Side-chain chemistry of a nanobody against a Duodenibacillus helix-turn-helix protein

The chemical problem at this site is to cover exposed aromatic and aliphatic side chains while accommodating the acidic and basic groups around them. Burying a charge costs hydration, so a binder has to offer something in return. The target is an HTH domain-containing protein from Duodenibacillus, possibly a single domain of it, and the binder is a 113-residue nanobody. All structures and binding outcomes here come from calculation, and none from experiment.

Target sequence: MPRTGKAELVRLSFRILAAVDAEFLTRHELADRFGVSPQIVGRQIRFLRDSMGVRMKTVTGYGYEVAEWGILDREKFLMWVADTDTETVKAAKN

Starting nanobody: EVQLVESGGGVVQPGGSLRLSCVASRIPLHRLIMAWYRQTPGNQRDWLATIINPSRIEYADSVKGRFTVSRDNAKNTVYLQMNSLRPEDTALYYCRDEKNKYWGQGTLVTVSS

The two are predicted to dock like this:
């Protein structure tokens, strides 16, 4: 049986996506925020691209930006994340 | 396609304070990388500060400790709080969207007795 469940990996990918939508973050800043390696962050970014068509681009020196949302509806995704996973959406802001 | 409008410039005595505002339009502020620059006649624009995200704000050494950048996403506005002003701070102050490389028109700050 897998040590890290697919649900846990998908949840992490959604946390990363919500964080990148909310502010400019580098791979290392994402890794630090979620307590994972930059390599694991990279895998989740590839998962979002390959499985859902979510494309991120690097703004050199500043971090990631969501370029395409693929099969996801941004507004519905953010509402869902706010309701079920508050860690990414509750980033200390205003 | 972003529009930037600076305001809050004026005449102030040495040692005084002034707060500049930069209102962005058409693009939400959290999707912008906002910076402040200033320019004196005959010189290049000097970088002063950049806000990348709430945890990553950078300042030029010349203004660190005297100038503070902040933002208010609800008003789509970035601020430059300038304290302990000196005559050499006299300049035209610009905000810039570093991602898209757009400039505002500038607001004049004069520090004079």
């Amino acid at each position: 049986m897998p040590r890290t469940g697919k649900a846990e990996l998908v949840r992490l990918s959604f946390r990363i996506l919500a964080a990148v939508d909310a502010e400019f973050l580098t791979r290392h800043e994402l890794a630090d925020r979620f307590g994972v390696s930059p390599q694991i962050v990279g895998r989740q970014i590839r998962f979002l691209r390959d499985s859902m068509g979510v494309r991120m681009k690097t703004v050199t020196g500043y971090g990631y930006e969501v370029a395409e949302w693929g099969i996801l509806d941004r507004e519905k995704f953010l509402m869902w994340v706010a309701d079920t996973d508050t860690e990414t959406v509750k980033a200390a802001k205003n | 396609e972003v529009q930037l409008v600076e305001s809050g410039g004026g005449v102030v005595q040495p040692g005084g304070s002034l707060r500049l505002s930069c209102v962005a339009s058409r693009i939400p502020l959290h999707r912008l990388i906002m910076a402040w620059y200033r320019q004196t006649p005959g010189n290049q624009r000097d970088w002063l500060a950049t806000i990348i995200n709430p945890s990553r704000i950078e300042y030029a050494d010349s203004v660190k400790g005297r100038f503070t950048v902040s933002r208010d996403n609800a008003k789509n506005t970035v601020y430059l709080q300038m304290n302990s002003l000196r005559p050499e701070d006299t300049a035209l102050y610009y905000c810039r969207d570093e991602k898209n490389k757009y400039w505002g028109q500038g607001t004049l700050v004069t520090v004079s007795s």

Residues are numbered sequentially along each chain, without an antibody numbering scheme. In the starting model, the binder's Ile33 (CDR1) rests on target Phe24 and Tyr62, Ile52 (CDR2) on Tyr62, and His30 (CDR1) on Ala22. Binder Asn53 lies against target Glu23 and hydrogen-bonds to the Phe24 backbone. Binder Arg56 (CDR2) and Lys99 (CDR3) form salt bridges with target Glu29 and Glu65, respectively. Every mutation is made in the binder, on the best design so far, called the incumbent.

1. H30R, in CDR1, makes predicted binding stronger. Histidine only leans on target Ala22. Arginine keeps that contact and reaches Asp21 in the same helix, adding packing, a salt bridge and a hydrogen bond to its backbone. These additions apparently outweigh the nearby positive charge of target Arg74. The mutant becomes the incumbent.

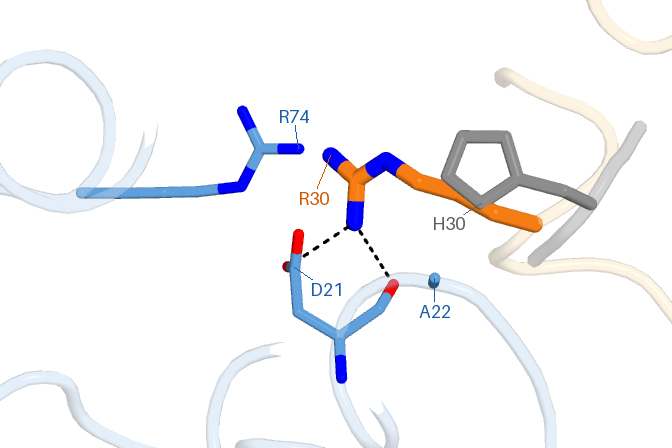
H30R beside target Asp21, Ala22 and Arg74, with the old side chain in gray, the new one in orange and target residues in blue. Here and below, any dashes link polar atoms that lie close in one sampled model; the text goes by what most predictions agree on, which may be fewer bonds.

2. R30H and R31K in CDR1, with N100D and K101G in CDR3, give a predicted loss. His30 gives up the contacts with target Asp21. Arg31 had formed a salt bridge with target Glu65, whereas Lys31 lacks it and sits near target Arg74, a like charge. Positions 100 and 101 have no lasting hold on the target before or after. The missing salt bridges are a plausible cause, though the blame cannot be divided among the mutations. None is kept.

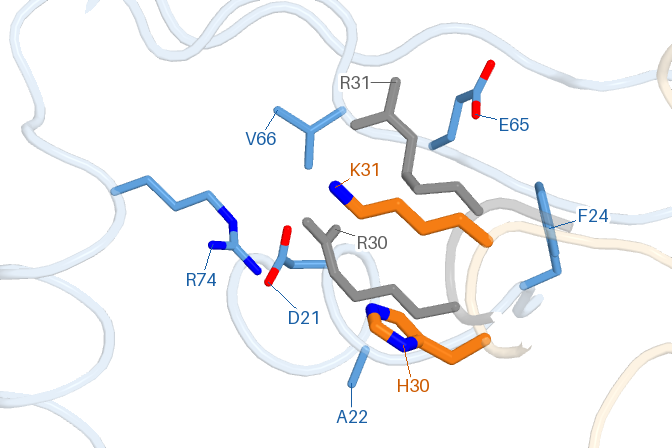
R30H and R31K with target Asp21, Ala22, Phe24, Glu65, Val66 and Arg74.

3. I33V, in CDR1, leaves predicted binding essentially unchanged. Valine is a methylene group smaller but still lies against target Phe24 and Tyr62, so either branched aliphatic side chain seems able to cover these rings. The incumbent retains Ile33.

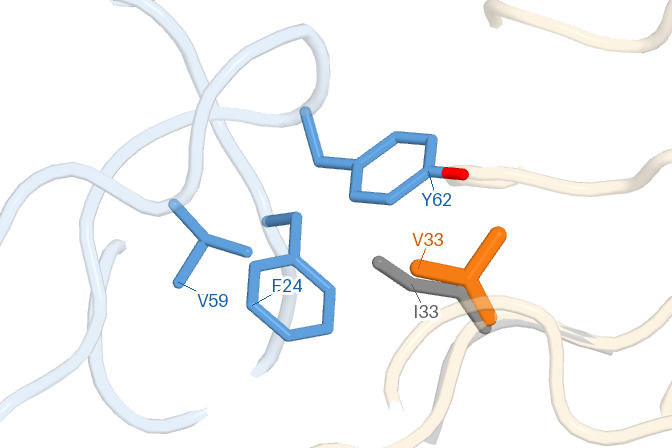
I33V next to target Phe24, Val59 and Tyr62.

4. K99R, in CDR3, is about neutral in the calculation. Arginine preserves the salt bridge to target Glu65, but loses lysine's packing against Phe24 and Val59 and comes near the positive Lys57. Elsewhere, binder framework residue Arg71 gains a salt bridge to target Glu23. These changes may roughly cancel, and Lys99 stays.

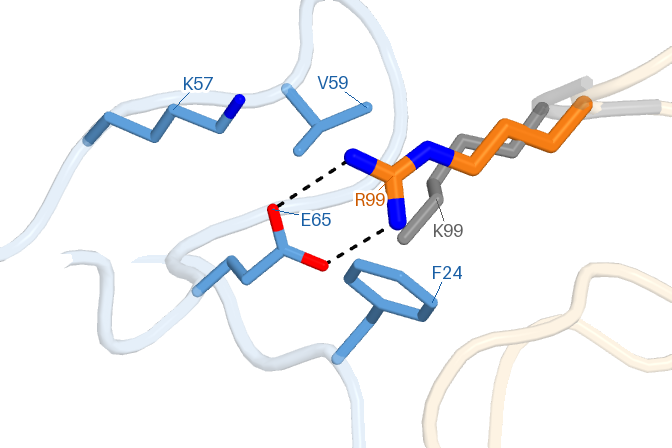
K99R among target Phe24, Lys57, Val59 and Glu65.

5. L32F, in CDR1, is disfavored by the calculation. Both leucine and phenylalanine only graze target Phe24, so the ring adds no useful packing. Meanwhile, binder Arg56 loses its hydrogen bond to the backbone of target Gly61. The extra bulk may shift the loops, but the local contacts do not explain the result. Leu32 is retained.

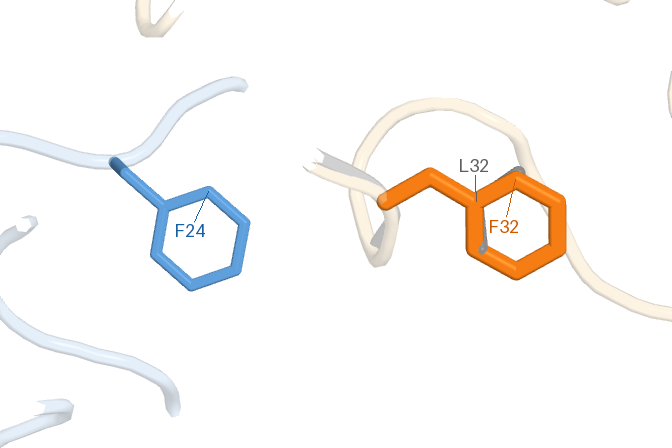
L32F near target Phe24.

6. K99N makes predicted binding much weaker, and no reliable bound structure emerges. Lysine lays its hydrocarbon stem against target Phe24 and Val59 and pairs its charged tip with Glu65. Asparagine is short and neutral. Since arginine is tolerated here, the position probably needs reach and positive charge. The mutation is dropped.

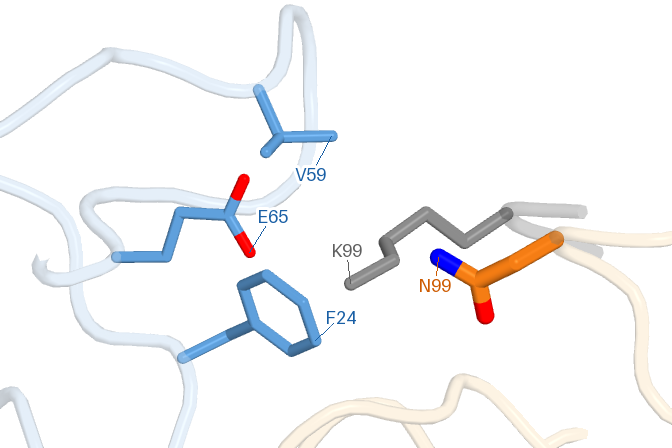
K99N with target Phe24, Val59 and Glu65.

7. I33W brings a large predicted loss. The mutant cannot be placed on the target with confidence, so its contacts are unknown. Isoleucine and valine both fit against target Phe24 and Tyr62, which suggests that the space is too tight for an indole ring. The incumbent stands.

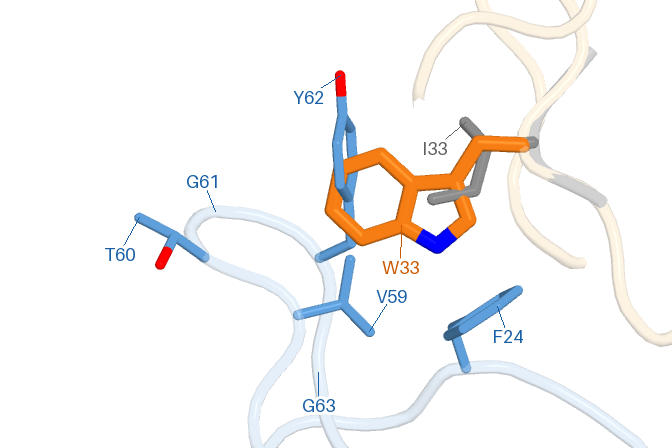
I33W, laid onto the earlier design's pose, with target Phe24, Val59, Thr60, Gly61, Tyr62 and Gly63.

8. R56V, in CDR2, is strongly disfavored, and the modelled complex becomes uncertain. Arginine lies against target Glu29 and Tyr62, forms a salt bridge with Glu29, and hydrogen-bonds to the backbone of Gly61 and Tyr62. It thus links a helix to a neighboring loop and strand. Valine has neither the length nor the polar groups to do so, the likely reason for the loss. Arg56 remains.

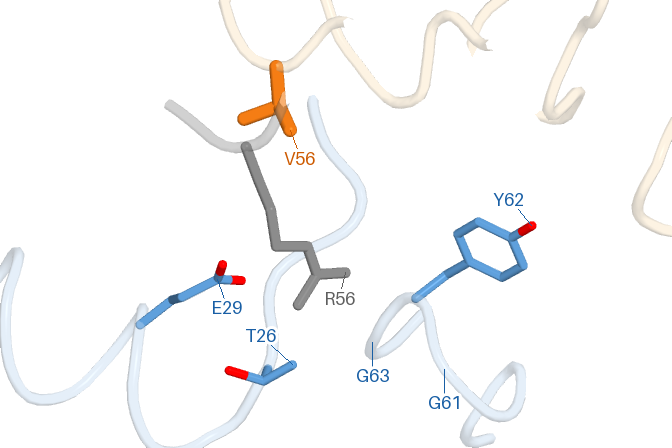
R56V facing target Thr26, Glu29, Gly61, Tyr62 and Gly63.

9. With I52H, in CDR2, predicted binding is far weaker and no dependable pose is found. Isoleucine presents a nonpolar surface to target Tyr62. A flat, polar imidazole may fit there poorly, or be buried without a hydrogen-bond partner. The mutant is set aside.

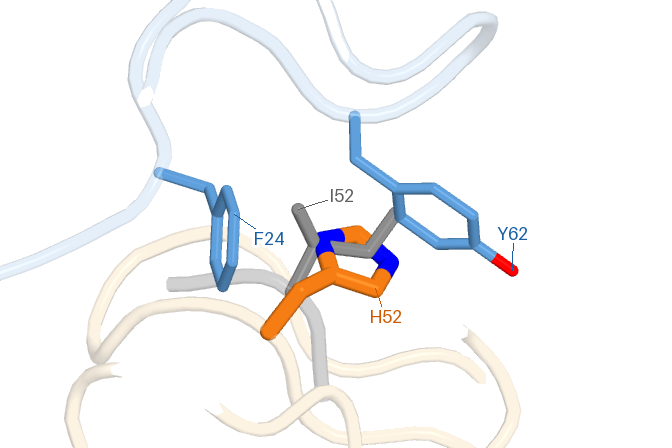
I52H beside target Phe24 and Tyr62.

10. P54S, in CDR2, yields a predicted gain. Proline merely brushes target Glu23, while serine hydrogen-bonds to it through both backbone and side chain. This makes chemical sense, since replacing proline frees a backbone NH and serine adds a hydroxyl, both suitable donors for a carboxylate. Ser54 joins Arg30 in the new incumbent.

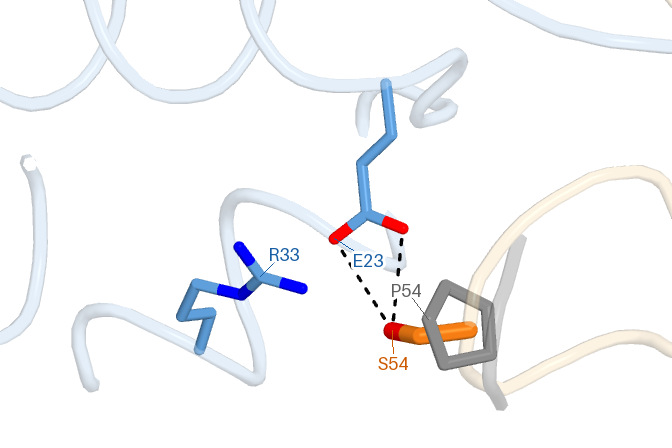
P54S near target Glu23 and Arg33.

11. R31T and I33Y in CDR1, together with S54R and R56M in CDR2, cause a large predicted loss and leave no trustworthy model of the complex. The mutations remove the charges that pair with target Glu65 and Glu29, put a bulky ring in place of the isoleucine against Phe24 and Tyr62, and replace the hydroxyl that bonds to Glu23. The earlier results at positions 33 and 56 make those changes suspect, but this mutant isolates neither. All are discarded.

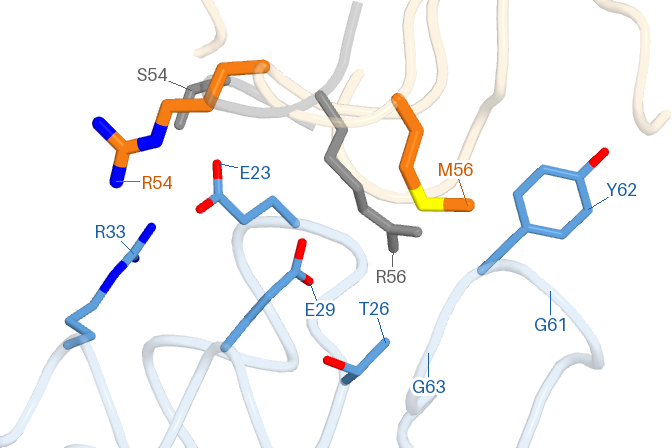
R56M and S54R with target Glu23, Thr26, Glu29, Arg33, Gly61, Tyr62 and Gly63.

12. P28A and L29I in CDR1, S55T in CDR2 and K99R in CDR3 are together favored by the calculation. Positions 28 and 29 make no persistent target contact in either form, and Thr55 just reaches target Glu29, which serine did not. Arg99 keeps the salt bridge to target Glu65 and the packing on Val59, but leaves Phe24 and approaches Lys57. Binder framework residues Arg71 and Asn73 gain hydrogen bonds to the backbone of target Ala22. A small change in how the nanobody sits could explain the gain. K99R alone was neutral on an earlier incumbent, and no single mutation can be credited. All four are carried forward.

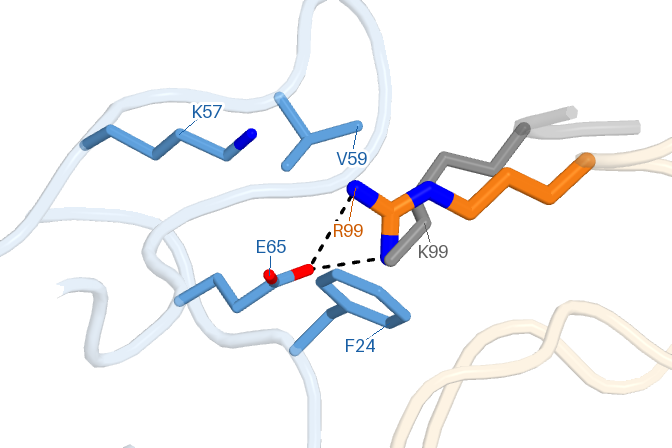
K99R in this mutant, with target Phe24, Lys57, Val59 and Glu65.

13. R30H, now on its own, weakens predicted binding. Histidine hydrogen-bonds to the backbone of target Asp21 and touches Ala22, but lacks arginine's salt bridge and packing with Asp21. Other contacts rearrange: binder Arg71 trades the target's Ala22 backbone for a salt bridge with Glu23, and binder Arg99 moves from target Val59 to Phe24. The result agrees with the first mutant and supports the value of pairing a charge with Asp21. Arg30 is kept.

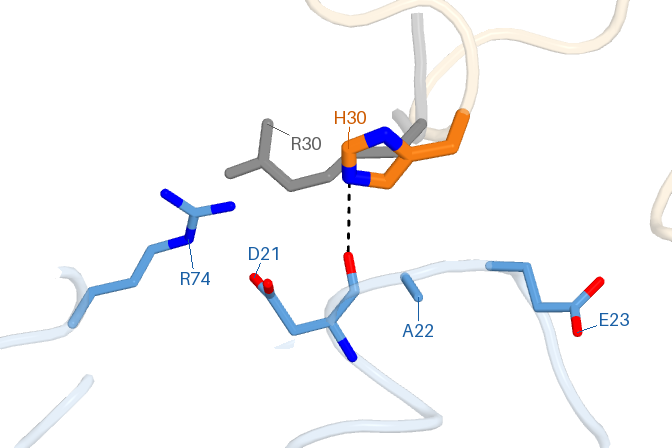
R30H beside target Asp21, Ala22, Glu23 and Arg74.

14. E58I, in CDR2, makes no appreciable difference to predicted binding. Neither side chain engages the target consistently, which probably explains why exchanging an acid for a hydrocarbon matters so little. The incumbent keeps Glu58.

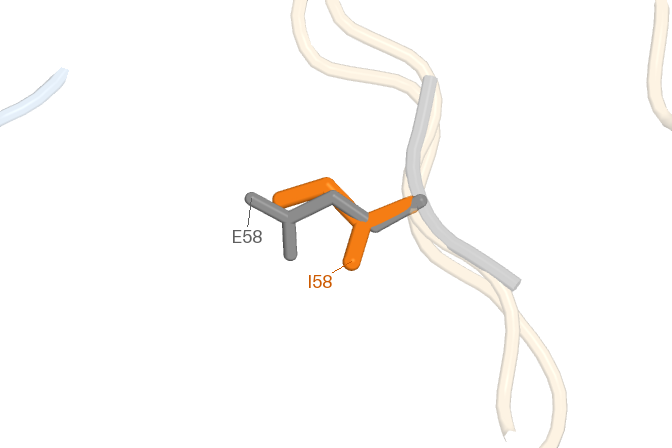
E58I, with no target residue close enough to be drawn.

15. S54G results in a predicted loss. In the incumbent, the serine side chain hydrogen-bonds to target Arg33 as well as Glu23. Glycine retains only the backbone bond to Glu23, and binder Arg99 also loses its packing on target Val59. The hydroxyl therefore seems to contribute beyond the free backbone NH, although glycine's flexibility may also carry a cost. Ser54 stays.

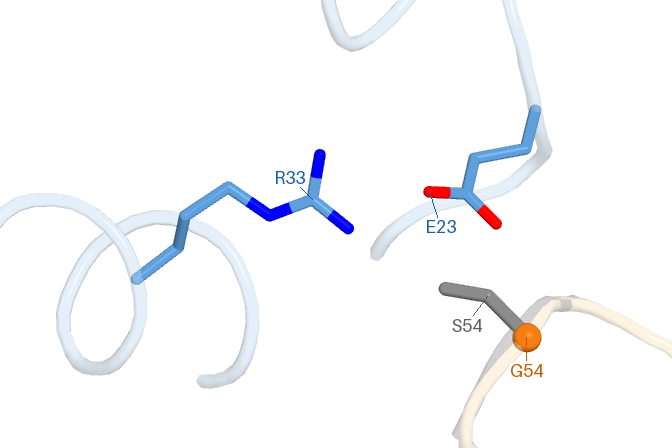
S54G near target Glu23 and Arg33.

16. Combining L32W in CDR1, I52W and R56H in CDR2, and R99K in CDR3 makes predicted binding much weaker, with no credible bound arrangement. Large rings replace the leucine at the edge of target Phe24 and the isoleucine on Tyr62. Histidine is unlikely to reproduce arginine's links to target Glu29 and the Gly61 and Tyr62 backbone. Lys99 paired with target Glu65 in earlier incumbents, so it is the least suspect change, but the effects cannot be separated. The mutant is not kept.

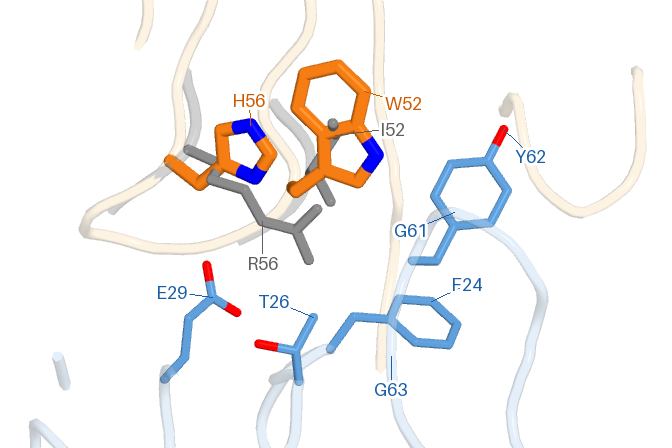
R56H and I52W with target Phe24, Thr26, Glu29, Gly61, Tyr62 and Gly63.

The best design overall is mutant 12, which differs from the start by P28A, L29I, H30R, P54S, S55T and K99R. Its predicted binding is much stronger than that of the starting nanobody, and its interface is modelled with confidence.

Final nanobody: EVQLVESGGGVVQPGGSLRLSCVASRIAIRRLIMAWYRQTPGNQRDWLATIINSTRIEYADSVKGRFTVSRDNAKNTVYLQMNSLRPEDTALYYCRDERNKYWGQGTLVTVSS

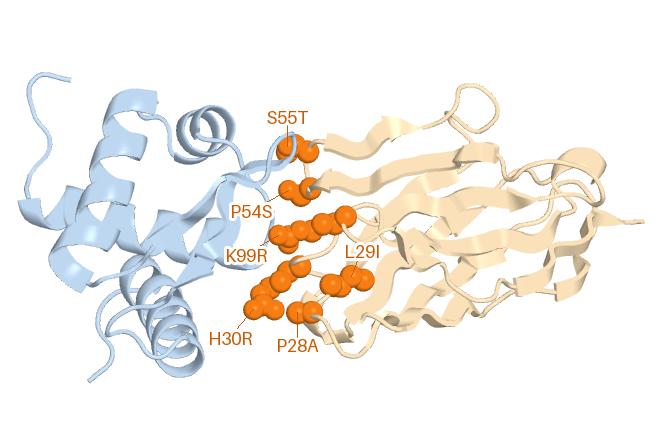
The whole final complex, with the target in pale blue, the binder in pale orange and the side chains that differ from the start as orange spheres.

Against this target, the predictions favor a compact nonpolar center bordered by long, positive side chains. Target Phe24 and Tyr62 are best covered by aliphatic binder residues: isoleucine or valine at 33, and isoleucine at 52. Around them, the calculation favors arginine at 30 for target Asp21, arginine at 56 for Glu29 and the Gly61 and Tyr62 backbone, and lysine or arginine at 99 for Glu65. Binder Arg31 also pairs with Glu65, though it is never tested alone. Serine at 54 suits target Glu23 and Arg33 better than proline or glycine does. Binder Asn53, Arg71 and Asn73 supply hydrogen bonds to the target backbone, but their importance is untested.

The predictions argue against bulky aromatics at binder positions 32 and 33, histidine at 30 or 52, and short, uncharged side chains at 56 or 99. Adding hydrophobicity away from the contact surface, as at 58, brings no predicted benefit.